Design review: a nanobody against bacterial phosphopantetheine adenylyltransferase

The target is phosphopantetheine adenylyltransferase from bacteria, an enzyme of coenzyme A biosynthesis. Every structure and outcome here comes from a structure prediction model; nothing has been measured in an assay. The binder is a nanobody, and residues are numbered sequentially along each chain.

Target sequence: MSVNRRIAVYPGTFDPITLGHIDVLRRAGHIFDHVMVAVAPSDSKSPWFSLDERLAMAREACSDLPNVSVETLSGLTAEFARSRGAAVIIRGLRKFSDFEFEFDLAHANRLLAPEIETVVLMPSKEQFVTSSSFVKDIARHRIAAAADFVPPCVMPRLKAKMATLSK
Starting design: QVQLQESGGGLVQPGGSLRLSCAASGSISSFVFQGWYRQAPGKQRELVAAITNSGTPGYADSVKGRFTISRDNAKNTVYLQMNSLKPEDTAVYYCTANRSNQRSLYWGQGTQVTVSS

Co-folded model of the target and the binder:
Amino acid sequence: MSVNRRIAVYPGTFDPITLGHIDVLRRAGHIFDHVMVAVAPSDSKSPWFSLDERLAMAREACSDLPNVSVETLSGLTAEFARSRGAAVIIRGLRKFSDFEFEFDLAHANRLLAPEIETVVLMPSKEQFVTSSSFVKDIARHRIAAAADFVPPCVMPRLKAKMATLSK
Amino acid sequence: QVQLQESGGGLVQPGGSLRLSCAASGSISSFVFQGWYRQAPGKQRELVAAITNSGTPGYADSVKGRFTISRDNAKNTVYLQMNSLKPEDTAVYYCTANRSNQRSLYWGQGTQVTVSS
């Protein structure tokens, strides 16, 4: 008798993790038995937070979510998912302009790891605009307002970051 | 910005071979995969081959066994060896790459491959 694995990987930079990400994770919990948050080490030019800081925030933010774990993403997401026995990659879709990229990425992953499926989840209406970039923009202009868009554990780190960036 | 430059396209008879090259420039240290799309006139583009930064290849069924993708990590160059070419392989071939944490693919300008007798 085979066991049907319902394990998914949710990859991203999470710089920082937002309530938009948490909304996707809660929705994924209705579908999958386990979701791995896979934090990319990032080769972007200017992440606000180090990998260790992003991992810490994600772990704290997800601590009350059953069946969610947090790990560092290495290499291609599809190969990472395979190595962890996950059958699914979750992608969040917030705007139509992202669809062409997500379509091409899913096809590349299918060629490279045909046993892995890509699932796109859309955030709720309340979290549709909530991204790390949106949070950073709010923090620059009105740090207190960022509290509406991030897990509570993120606010002290945002405030500390803004203190070092204020120029 | 990363630039991709294809070469090696041309005209070839059915059953012939071509080798495409895609040299990457700029800041390329973190590609997670590179690949080749093709688009024939009046058709949607098709991903025909891809390779991870660890060297794992993948192929579309239409080219499996005839095309081989490979990577020279020292030169940041990806090759597509195309053997046993058929008229239905006629297309513009585009090199692509994806960098970790980017929500876009890099694309080359394309190189024409024509298979006809």
């Amino acid at each position: 008798m085979s066991v049907n694995r319902r394990i998914a990987v949710y990859p991203g930079t999470f710089d920082p993790i937002t309530l938009g990400h948490i909304d996707v994770l809660r929705r994924a919990g209705h579908i999958f038995d386990h979701v791995m948050v896979a934090v990319a080490p990032s080769d972007s030019k200017s992440p606000w937070f180090s990998l260790d800081e992003r991992l810490a925030m994600a772990r704290e933010a997800c601590s009350d979510l059953p069946n969610v774990s947090v790990e560092t993403l290495s290499g291609l997401t599809a190969e990472f998912a395979r190595s962890r026995g996950a059958a699914v990659i979750i992608r969040g879709l917030r705007k139509f302009s992202d669809f062409e990229f997500e379509f091409d990425l899913a096809h590349a992953n299918r060629l490279l790891a045909p046993e892995i499926e890509t699932v796109v989840l859309m955030p709720s209406k309340e979290q549709f605009v909530t991204s790390s970039s949106f949070v950073k923009d709010i923090a620059r202009h009105r740090i207190a307002a960022a509290a509406d868009f991030v897990p509570p554990c993120v606010m002290p780190r945002l405030k500390a970051k803004m203190a070092t960036l204020s120029k | 910005q990363v630039q991709l430059q294809e070469s090696g396209g041309g005209l070839v008879q059915p059953g012939g071979s071509l080798r495409l090259s895609c040299a990457a420039s700029g800041s390329i240290s973190s590609f997670v995969f590179q690949g080749w799309y093709r688009q024939a006139p009046g058709k949607q583009r098709e991903l025909v081959a891809a390779i991870t930064n660890s060297g794992t290849p993948g192929y579309a069924d239409s080219v499996k066994g005839r095309f081989t993708i490979s990577r020279d990590n020292a030169k940041n160059t990806v090759y597509l060896q195309m053997n046993s070419l058929k008229p239905e392989d006629t297309a513009v071939y585009y090199c692509t790459a994806n960098r970790s944490n980017q929500r876009s693919l890099y694309w080359g300008q394309g190189t024409q491959v024509t298979v006809s007798s």

The starting design is modelled across a groove with a greasy floor and charged edges. From CDR1, binder Phe33 packs against target Leu76, Leu105, Ala108 and Leu112, with Val32 beside it on Gly75 and Leu76. In CDR2, Thr52 and Thr56 hydrogen-bond to target Glu79, while Ala50 rests on Leu112. In CDR3, Arg99 pairs with target Asp43, Arg103 pairs with Asp98 and Glu102, and binder Leu105 covers Phe101 and Asp104. The framework helps too: Arg45 forms a salt bridge with Asp104, and Leu47 packs against Ala108 and Leu111.

1. Round 1 combines G58K in CDR2 with R99K in CDR3. The pair is predicted to be severely damaging, so the working design stays as it is. Gly58 only grazes target Leu111 and Leu112, while Arg99 pairs with Asp43. With both mutations, the model no longer settles on a dependable way of binding. R99K keeps the positive charge, so the long side chain at 58 may be the larger problem, though the pair cannot settle that.

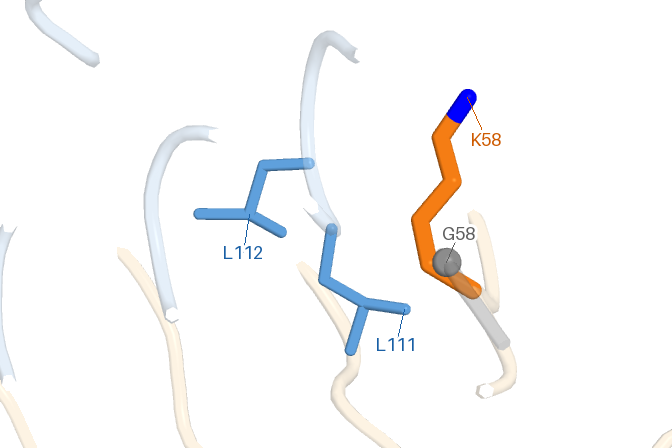
The G58K mutation beside target Leu111 and Leu112, with the old side chain gray, the new one orange and the target blue. Here and below, any dashes link polar atoms that lie close in one sampled model; the text follows the consensus of the predictions, so the two can differ.

2. Round 2 makes S100Q and S104H, both in CDR3. Predicted affinity increases, and both mutations are carried forward. Ser100 makes only light contact with target Ala40 and Asp43; Gln100 packs against Leu73 and its side chain hydrogen-bonds to the backbone of Gly75. His104 grazes Phe101 much as Ser104 did. The gain probably owes something to the longer, polar side chain at 100.

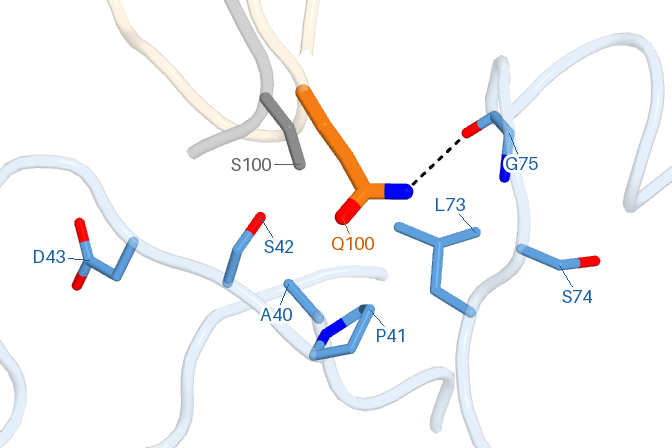
The S100Q mutation among target residues including Asp43, Leu73 and Gly75.

3. Round 3 pairs F33Y in CDR1 with T52R in CDR2. The result is expected to be a far weaker binder, and neither mutation is kept. Phe33 packs against target Ala108 and Leu112, and Thr52 both hydrogen-bonds to Glu79 and touches Leu112. After the change no reliable pose remains. Arginine's charge should suit Glu79, so size is the likelier objection at 52, but F33Y is also present.

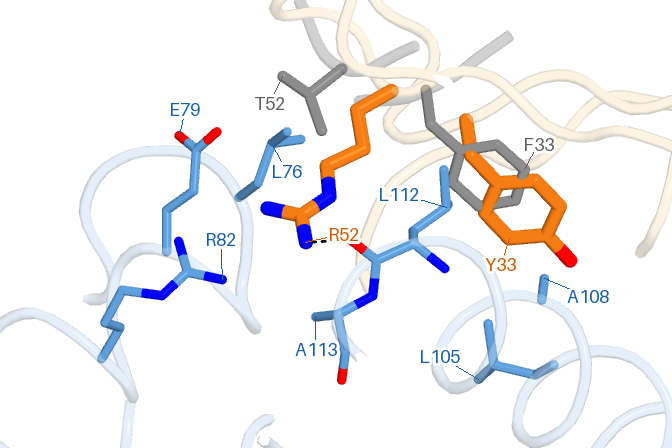
The F33Y and T52R mutations near target Leu76, Glu79, Leu105 and Leu112.

4. Round 4 brings V32A in CDR1 and N98Y in CDR3. Together they are predicted to be advantageous, and both join the working design. Ala32 keeps Val32's contact with target Leu76 but gives up Gly75. Asn98 scarcely meets Phe101 and Leu105, whereas Tyr98 packs against both. Gln100 also gains hydrogen bonds to Thr77, while Asn101 loses one to Thr13. An aromatic ring suits this greasy patch, which may explain much of the gain, though V32A is not tested separately.

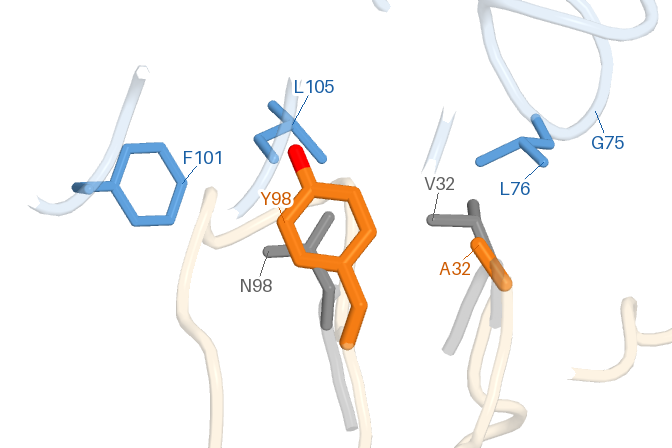
The V32A and N98Y mutations with target Gly75, Leu76, Phe101 and Leu105.

5. Round 5 introduces Q100E and N101G, neighbors in CDR3. The working design takes up both, as predicted affinity increases again. Glu100 still hydrogen-bonds to the side chain and backbone of target Thr77 and packs against it and Leu73, but loses the bond to Gly75. Residue 101 makes only glancing contact before and after. These modest exchanges do not clearly explain the improvement.

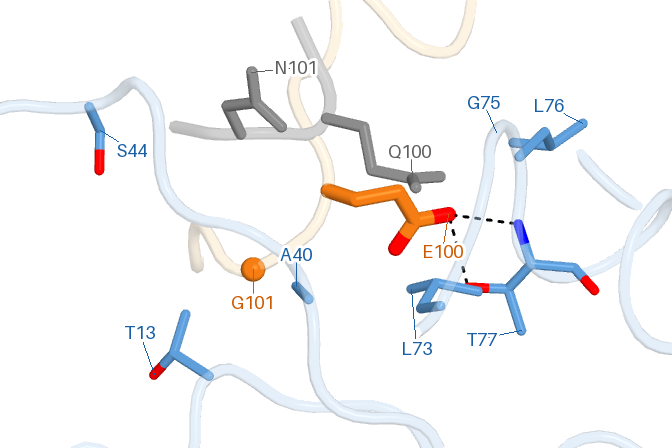
The Q100E and N101G mutations near target Thr13, Ala40, Leu73, Gly75 and Thr77.

6. Round 6 tries F33V in CDR1 with T56V in CDR2. This is expected to be a weaker binder, and the working design is unchanged. Val33 holds on to target Leu76 and Leu112 but loses Leu105 and Ala108. Position 56 only skims Glu79 and Leu112 in either form. The smaller side chain at 33 leaves less contact, but whether that or T56V drives the decline is open.

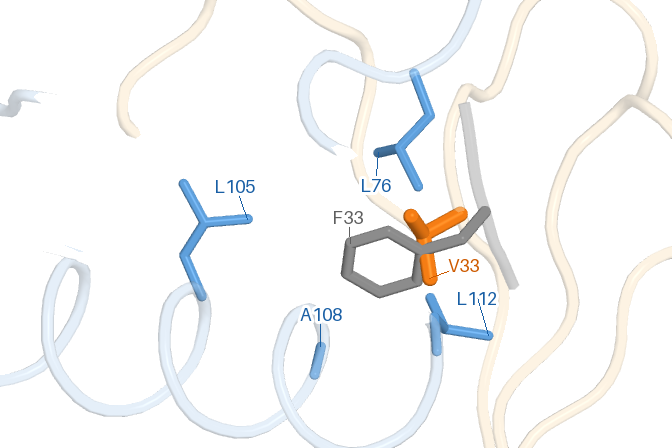
The F33V mutation facing target Leu76, Leu105, Ala108 and Leu112.

7. Round 7 sets F33Y beside L105K in CDR3. The change is predicted to be harmless, with affinity about level, and it is not adopted. Tyr33 keeps target Ala108 and Leu112 but leaves Leu76 and Leu105. Lys105 swaps packing on Phe101 and Asp104 for a salt bridge with Asp104, as opposite charges allow, while binder Arg45 loses its salt bridges with Asp104 and Glu100. Such gains and losses may roughly cancel.

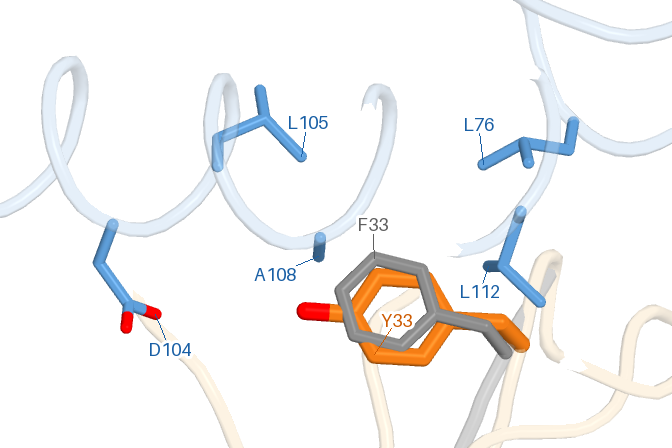
The F33Y mutation beside target Leu76, Asp104, Leu105, Ala108 and Leu112.

8. Round 8 changes Y59F in CDR2 and Y98V in CDR3. Predicted affinity decreases sharply, and neither is carried forward. Residue 59 just brushes target Leu111 either way. Tyr98, however, packs against Phe101 and Leu105, and Val98 has no lasting contact with the target. Glu100 also loses its packing on Leu73 and its bond to the Thr77 backbone. Loss of the large aromatic side chain at 98 is the likelier cause.

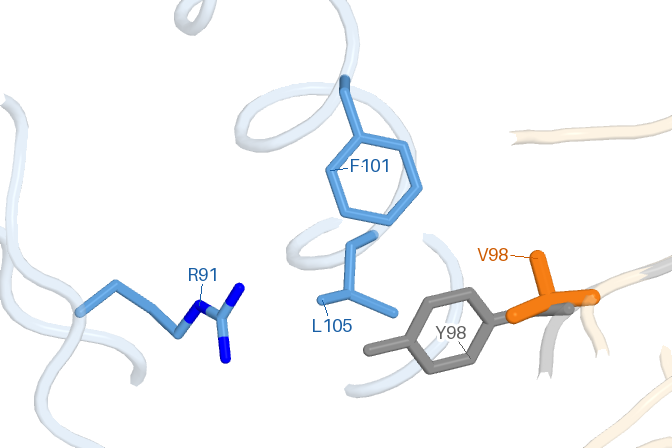
The Y98V mutation near target Arg91, Phe101 and Leu105.

9. Round 9 joins three mutations: F33L in CDR1, with G101Y and R103G in CDR3. The trio is predicted to be harmful, so the working design stands. Tyr101 gains plenty, packing against target Pro11, Gly12, Thr13, Ala40 and Leu73 and hydrogen-bonding to Thr77. Leu33 loses Leu76 and Leu105, and Gly103 gives up the salt bridge with Glu102 and the packing on Phe101. Losing Arg103's charge may outweigh the new contacts, but the three effects are not separated.

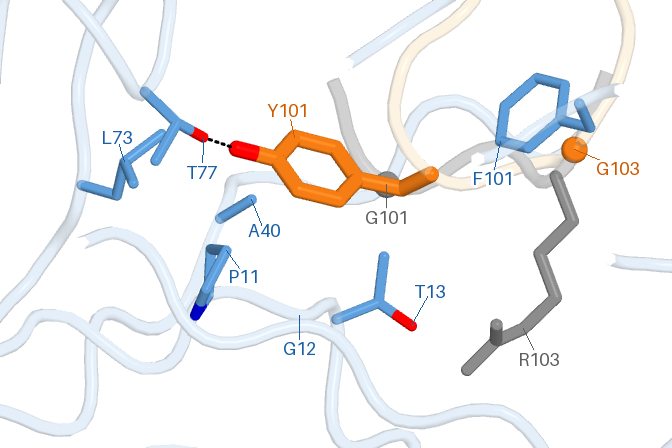
The G101Y and R103G mutations among target Pro11, Thr13, Ala40, Leu73, Thr77 and Phe101.

10. Round 10 places S30K and A32R in CDR1. The outcome is a predicted decrease in affinity, and both are dropped. Position 30 has no steady contact in either form. Ala32 packs against target Leu76, while Arg32 shifts to Gly75, and Glu100 loses its contacts with Thr77. A large charged side chain is probably a poor replacement for a small nonpolar one beside Leu76.

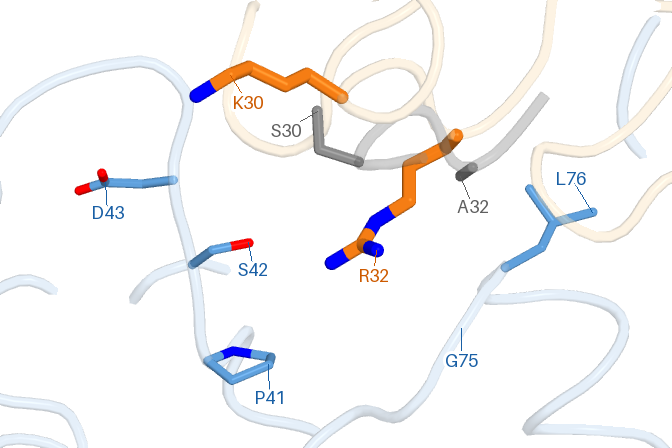
The S30K and A32R mutations near target Asp43, Gly75 and Leu76.

11. Round 11 couples F33E with L105H. It is predicted to be tolerated, with affinity essentially unmoved, and the working design is retained. Glu33 keeps only target Leu112 of the four residues Phe33 packs against. His105 still covers Phe101 and Asp104 and adds target Leu105, and Tyr98 gains Leu76. Why an acidic residue is accepted in such greasy surroundings is not clear from the contacts.

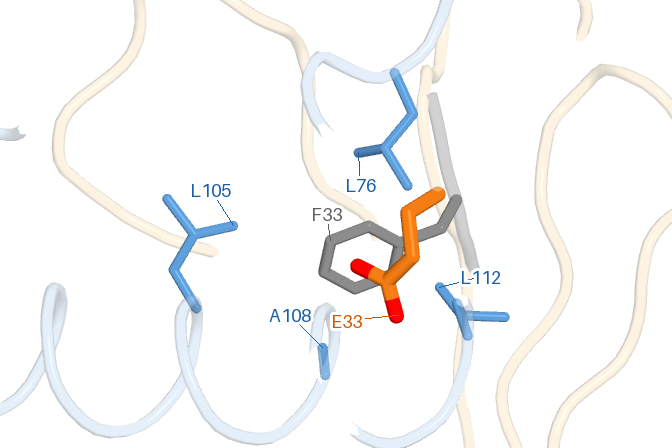
The F33E mutation facing target Leu76, Leu105, Ala108 and Leu112.

12. Round 12 combines S30N and Q34M in CDR1 with N53S in CDR2. The trio is expected to be a stronger binder, and all three enter the working design. None of these positions has steady contact with the target before or after, and Phe33 even loses target Leu105. The contacts therefore offer no explanation, and credit cannot be divided.

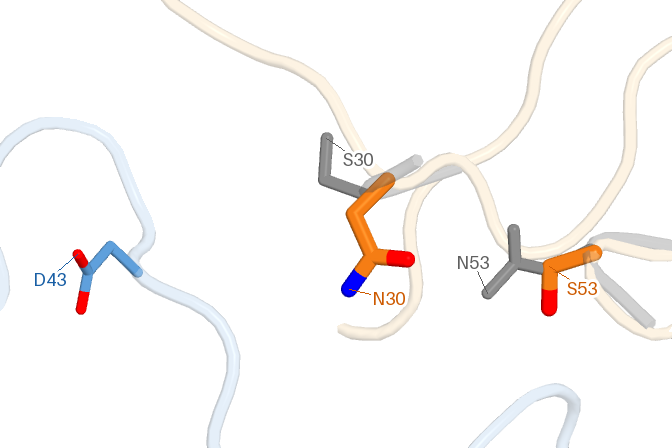
The S30N and N53S mutations, with target Asp43 drawn.

13. Round 13 tests Y98I and L105F, both in CDR3. They are predicted to be highly damaging together, and neither is kept. Ile98 still packs against target Phe101 but loses Leu76 and Leu105. Phe105 keeps Phe101 and Asp104 and adds target Leu105. Thr56 also loses its hydrogen bond to Glu79. The missing aromatic ring at 98 is a plausible reason, though L105F may contribute.

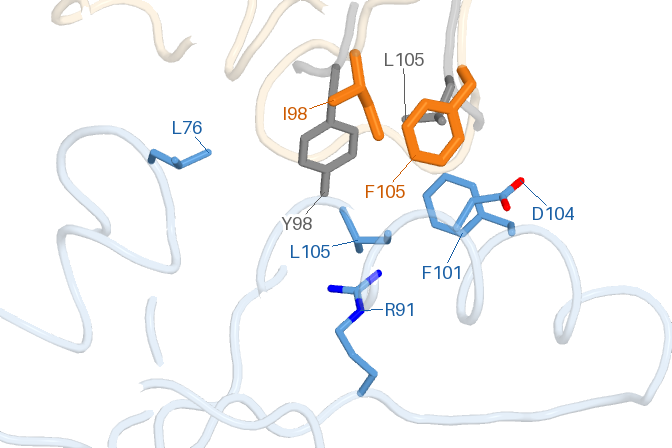
The Y98I and L105F mutations near target Leu76, Phe101, Asp104 and Leu105.

14. Round 14 returns to two earlier positions with G58I and R99N. Predicted affinity decreases greatly, leaving the working design in place. Gly58 and Arg99 both make only light contact here, the latter with target Asp43 and Ser44, yet their replacement leaves no trustworthy pose. Added bulk at 58 could again be to blame, but Asn99 also removes a positive charge near Asp43.

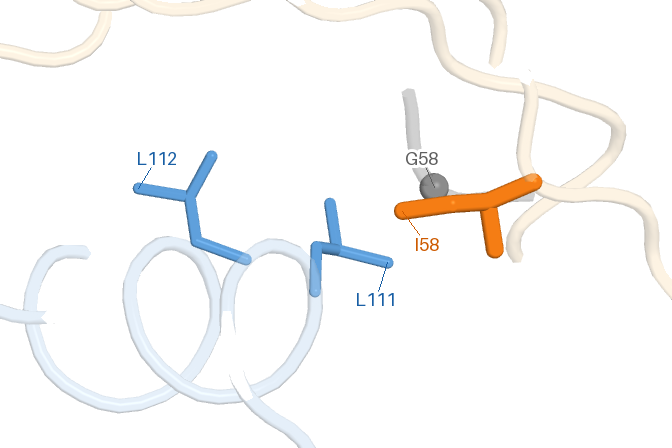
The G58I mutation beside target Leu111 and Leu112.

15. Round 15 pairs A32S in CDR1 with T52D in CDR2. This is predicted to be damaging, and both are set aside. Ser32 merely skims target Leu76. Asp52 packs against Leu76 but loses Thr52's contacts with Glu79 and Leu112, and Ser54 and Thr56 lose their hydrogen bonds to Glu79 as well. Repulsion between two acidic side chains is a likely contributor.

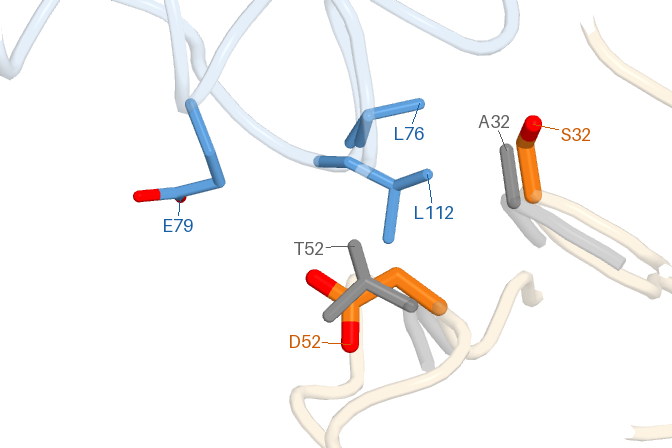
The A32S and T52D mutations near target Leu76, Glu79 and Leu112.

16. Round 16 makes P57L and Y59F in CDR2. Predicted affinity stays about the same, so the working design is not replaced. Residue 57 touches target Leu112 lightly and residue 59 does the same to Leu111, whichever side chains are present. With so little contact at stake, a neutral result is unsurprising.

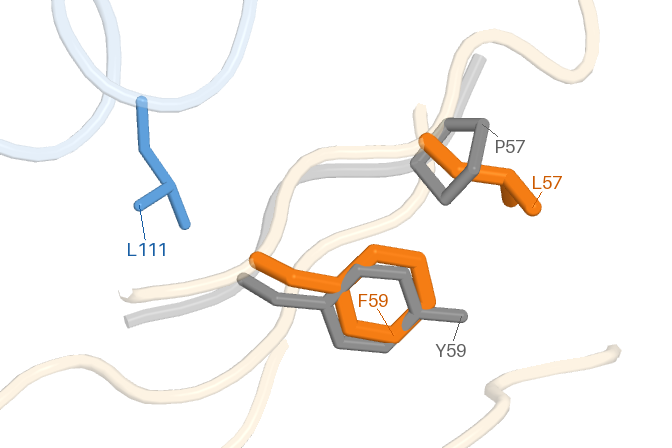
The P57L and Y59F mutations, with target Leu111 drawn.

17. Round 17 sets G58N in CDR2 alongside G101A in CDR3. The pair is expected to be a much weaker binder, and neither is adopted. Asn58 does pack against target Leu111 and Leu112, but Ala50 and Thr52 lose Leu112, and Ser54 loses its hydrogen bond to Glu79. Ala101 touches the target only lightly, as Gly101 did. The larger side chain at 58 may displace its neighbors.

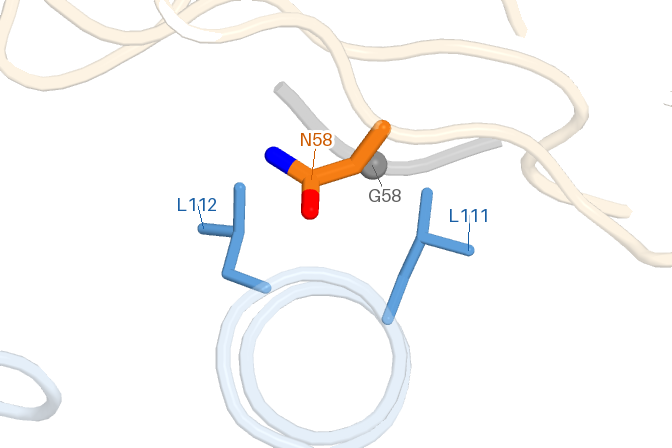
The G58N mutation beside target Leu111 and Leu112.

The best design overall is the one reached in round 12. It carries S30N, V32A, Q34M, N53S, N98Y, S100E, N101G and S104H relative to the start, and is expected to be a far stronger binder than the starting design.

Final design: QVQLQESGGGLVQPGGSLRLSCAASGSISNFAFMGWYRQAPGKQRELVAAITSSGTPGYADSVKGRFTISRDNAKNTVYLQMNSLKPEDTAVYYCTAYREGQRHLYWGQGTQVTVSS

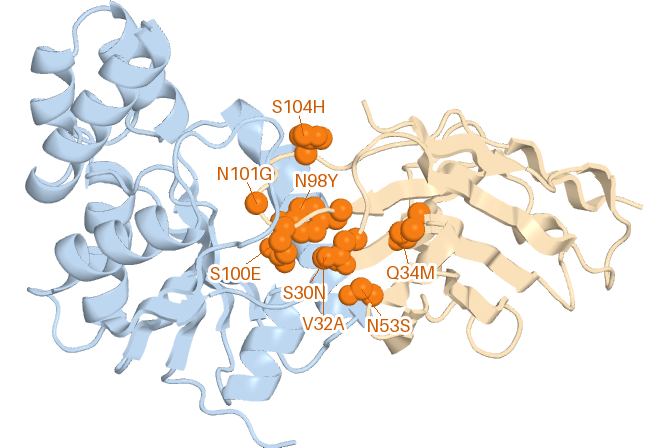
The whole final complex, with the target pale blue, the binder pale orange and the side chains that differ from the start as orange spheres.

What the predictions favor is a binder that fills the greasy groove and satisfies its charged edges. Position 98 wants a large aromatic side chain against target Leu76, Phe101 and Leu105: tyrosine arrives in a gain, and both valine and isoleucine come with large losses. Since Y59F also sits in a neutral round, the valine result points fairly clearly to 98. Position 100 favors a longer polar or acidic side chain that can reach Thr77, as glutamine and then glutamate each accompany a gain.

In CDR2, position 52 is best left as threonine, small and uncharged beside Glu79, since arginine and aspartate both appear in losing pairs. Gly58 is best left alone: lysine, isoleucine and asparagine all coincide with large losses, though never without a partner mutation. Those partners include both changes at Arg99, so that residue's own worth is unresolved.

At 32, a small nonpolar residue looks safest against Leu76, with arginine and serine both in losing pairs. Arg103 is worth keeping for its salt bridges with Asp98 and Glu102, although its only replacement came in a trio. Extra contact at 101 is no guarantee of a gain, and glycine there remains the prudent choice. Position 105 accepts lysine or histidine in neutral pairs. Phe33 packs well, but the evidence for it is mixed: tyrosine and glutamate each appear in a neutral round, while valine and leucine appear only in losing ones. Finally, the gain from positions 30, 34 and 53 is a reminder that contacts alone do not account for every prediction.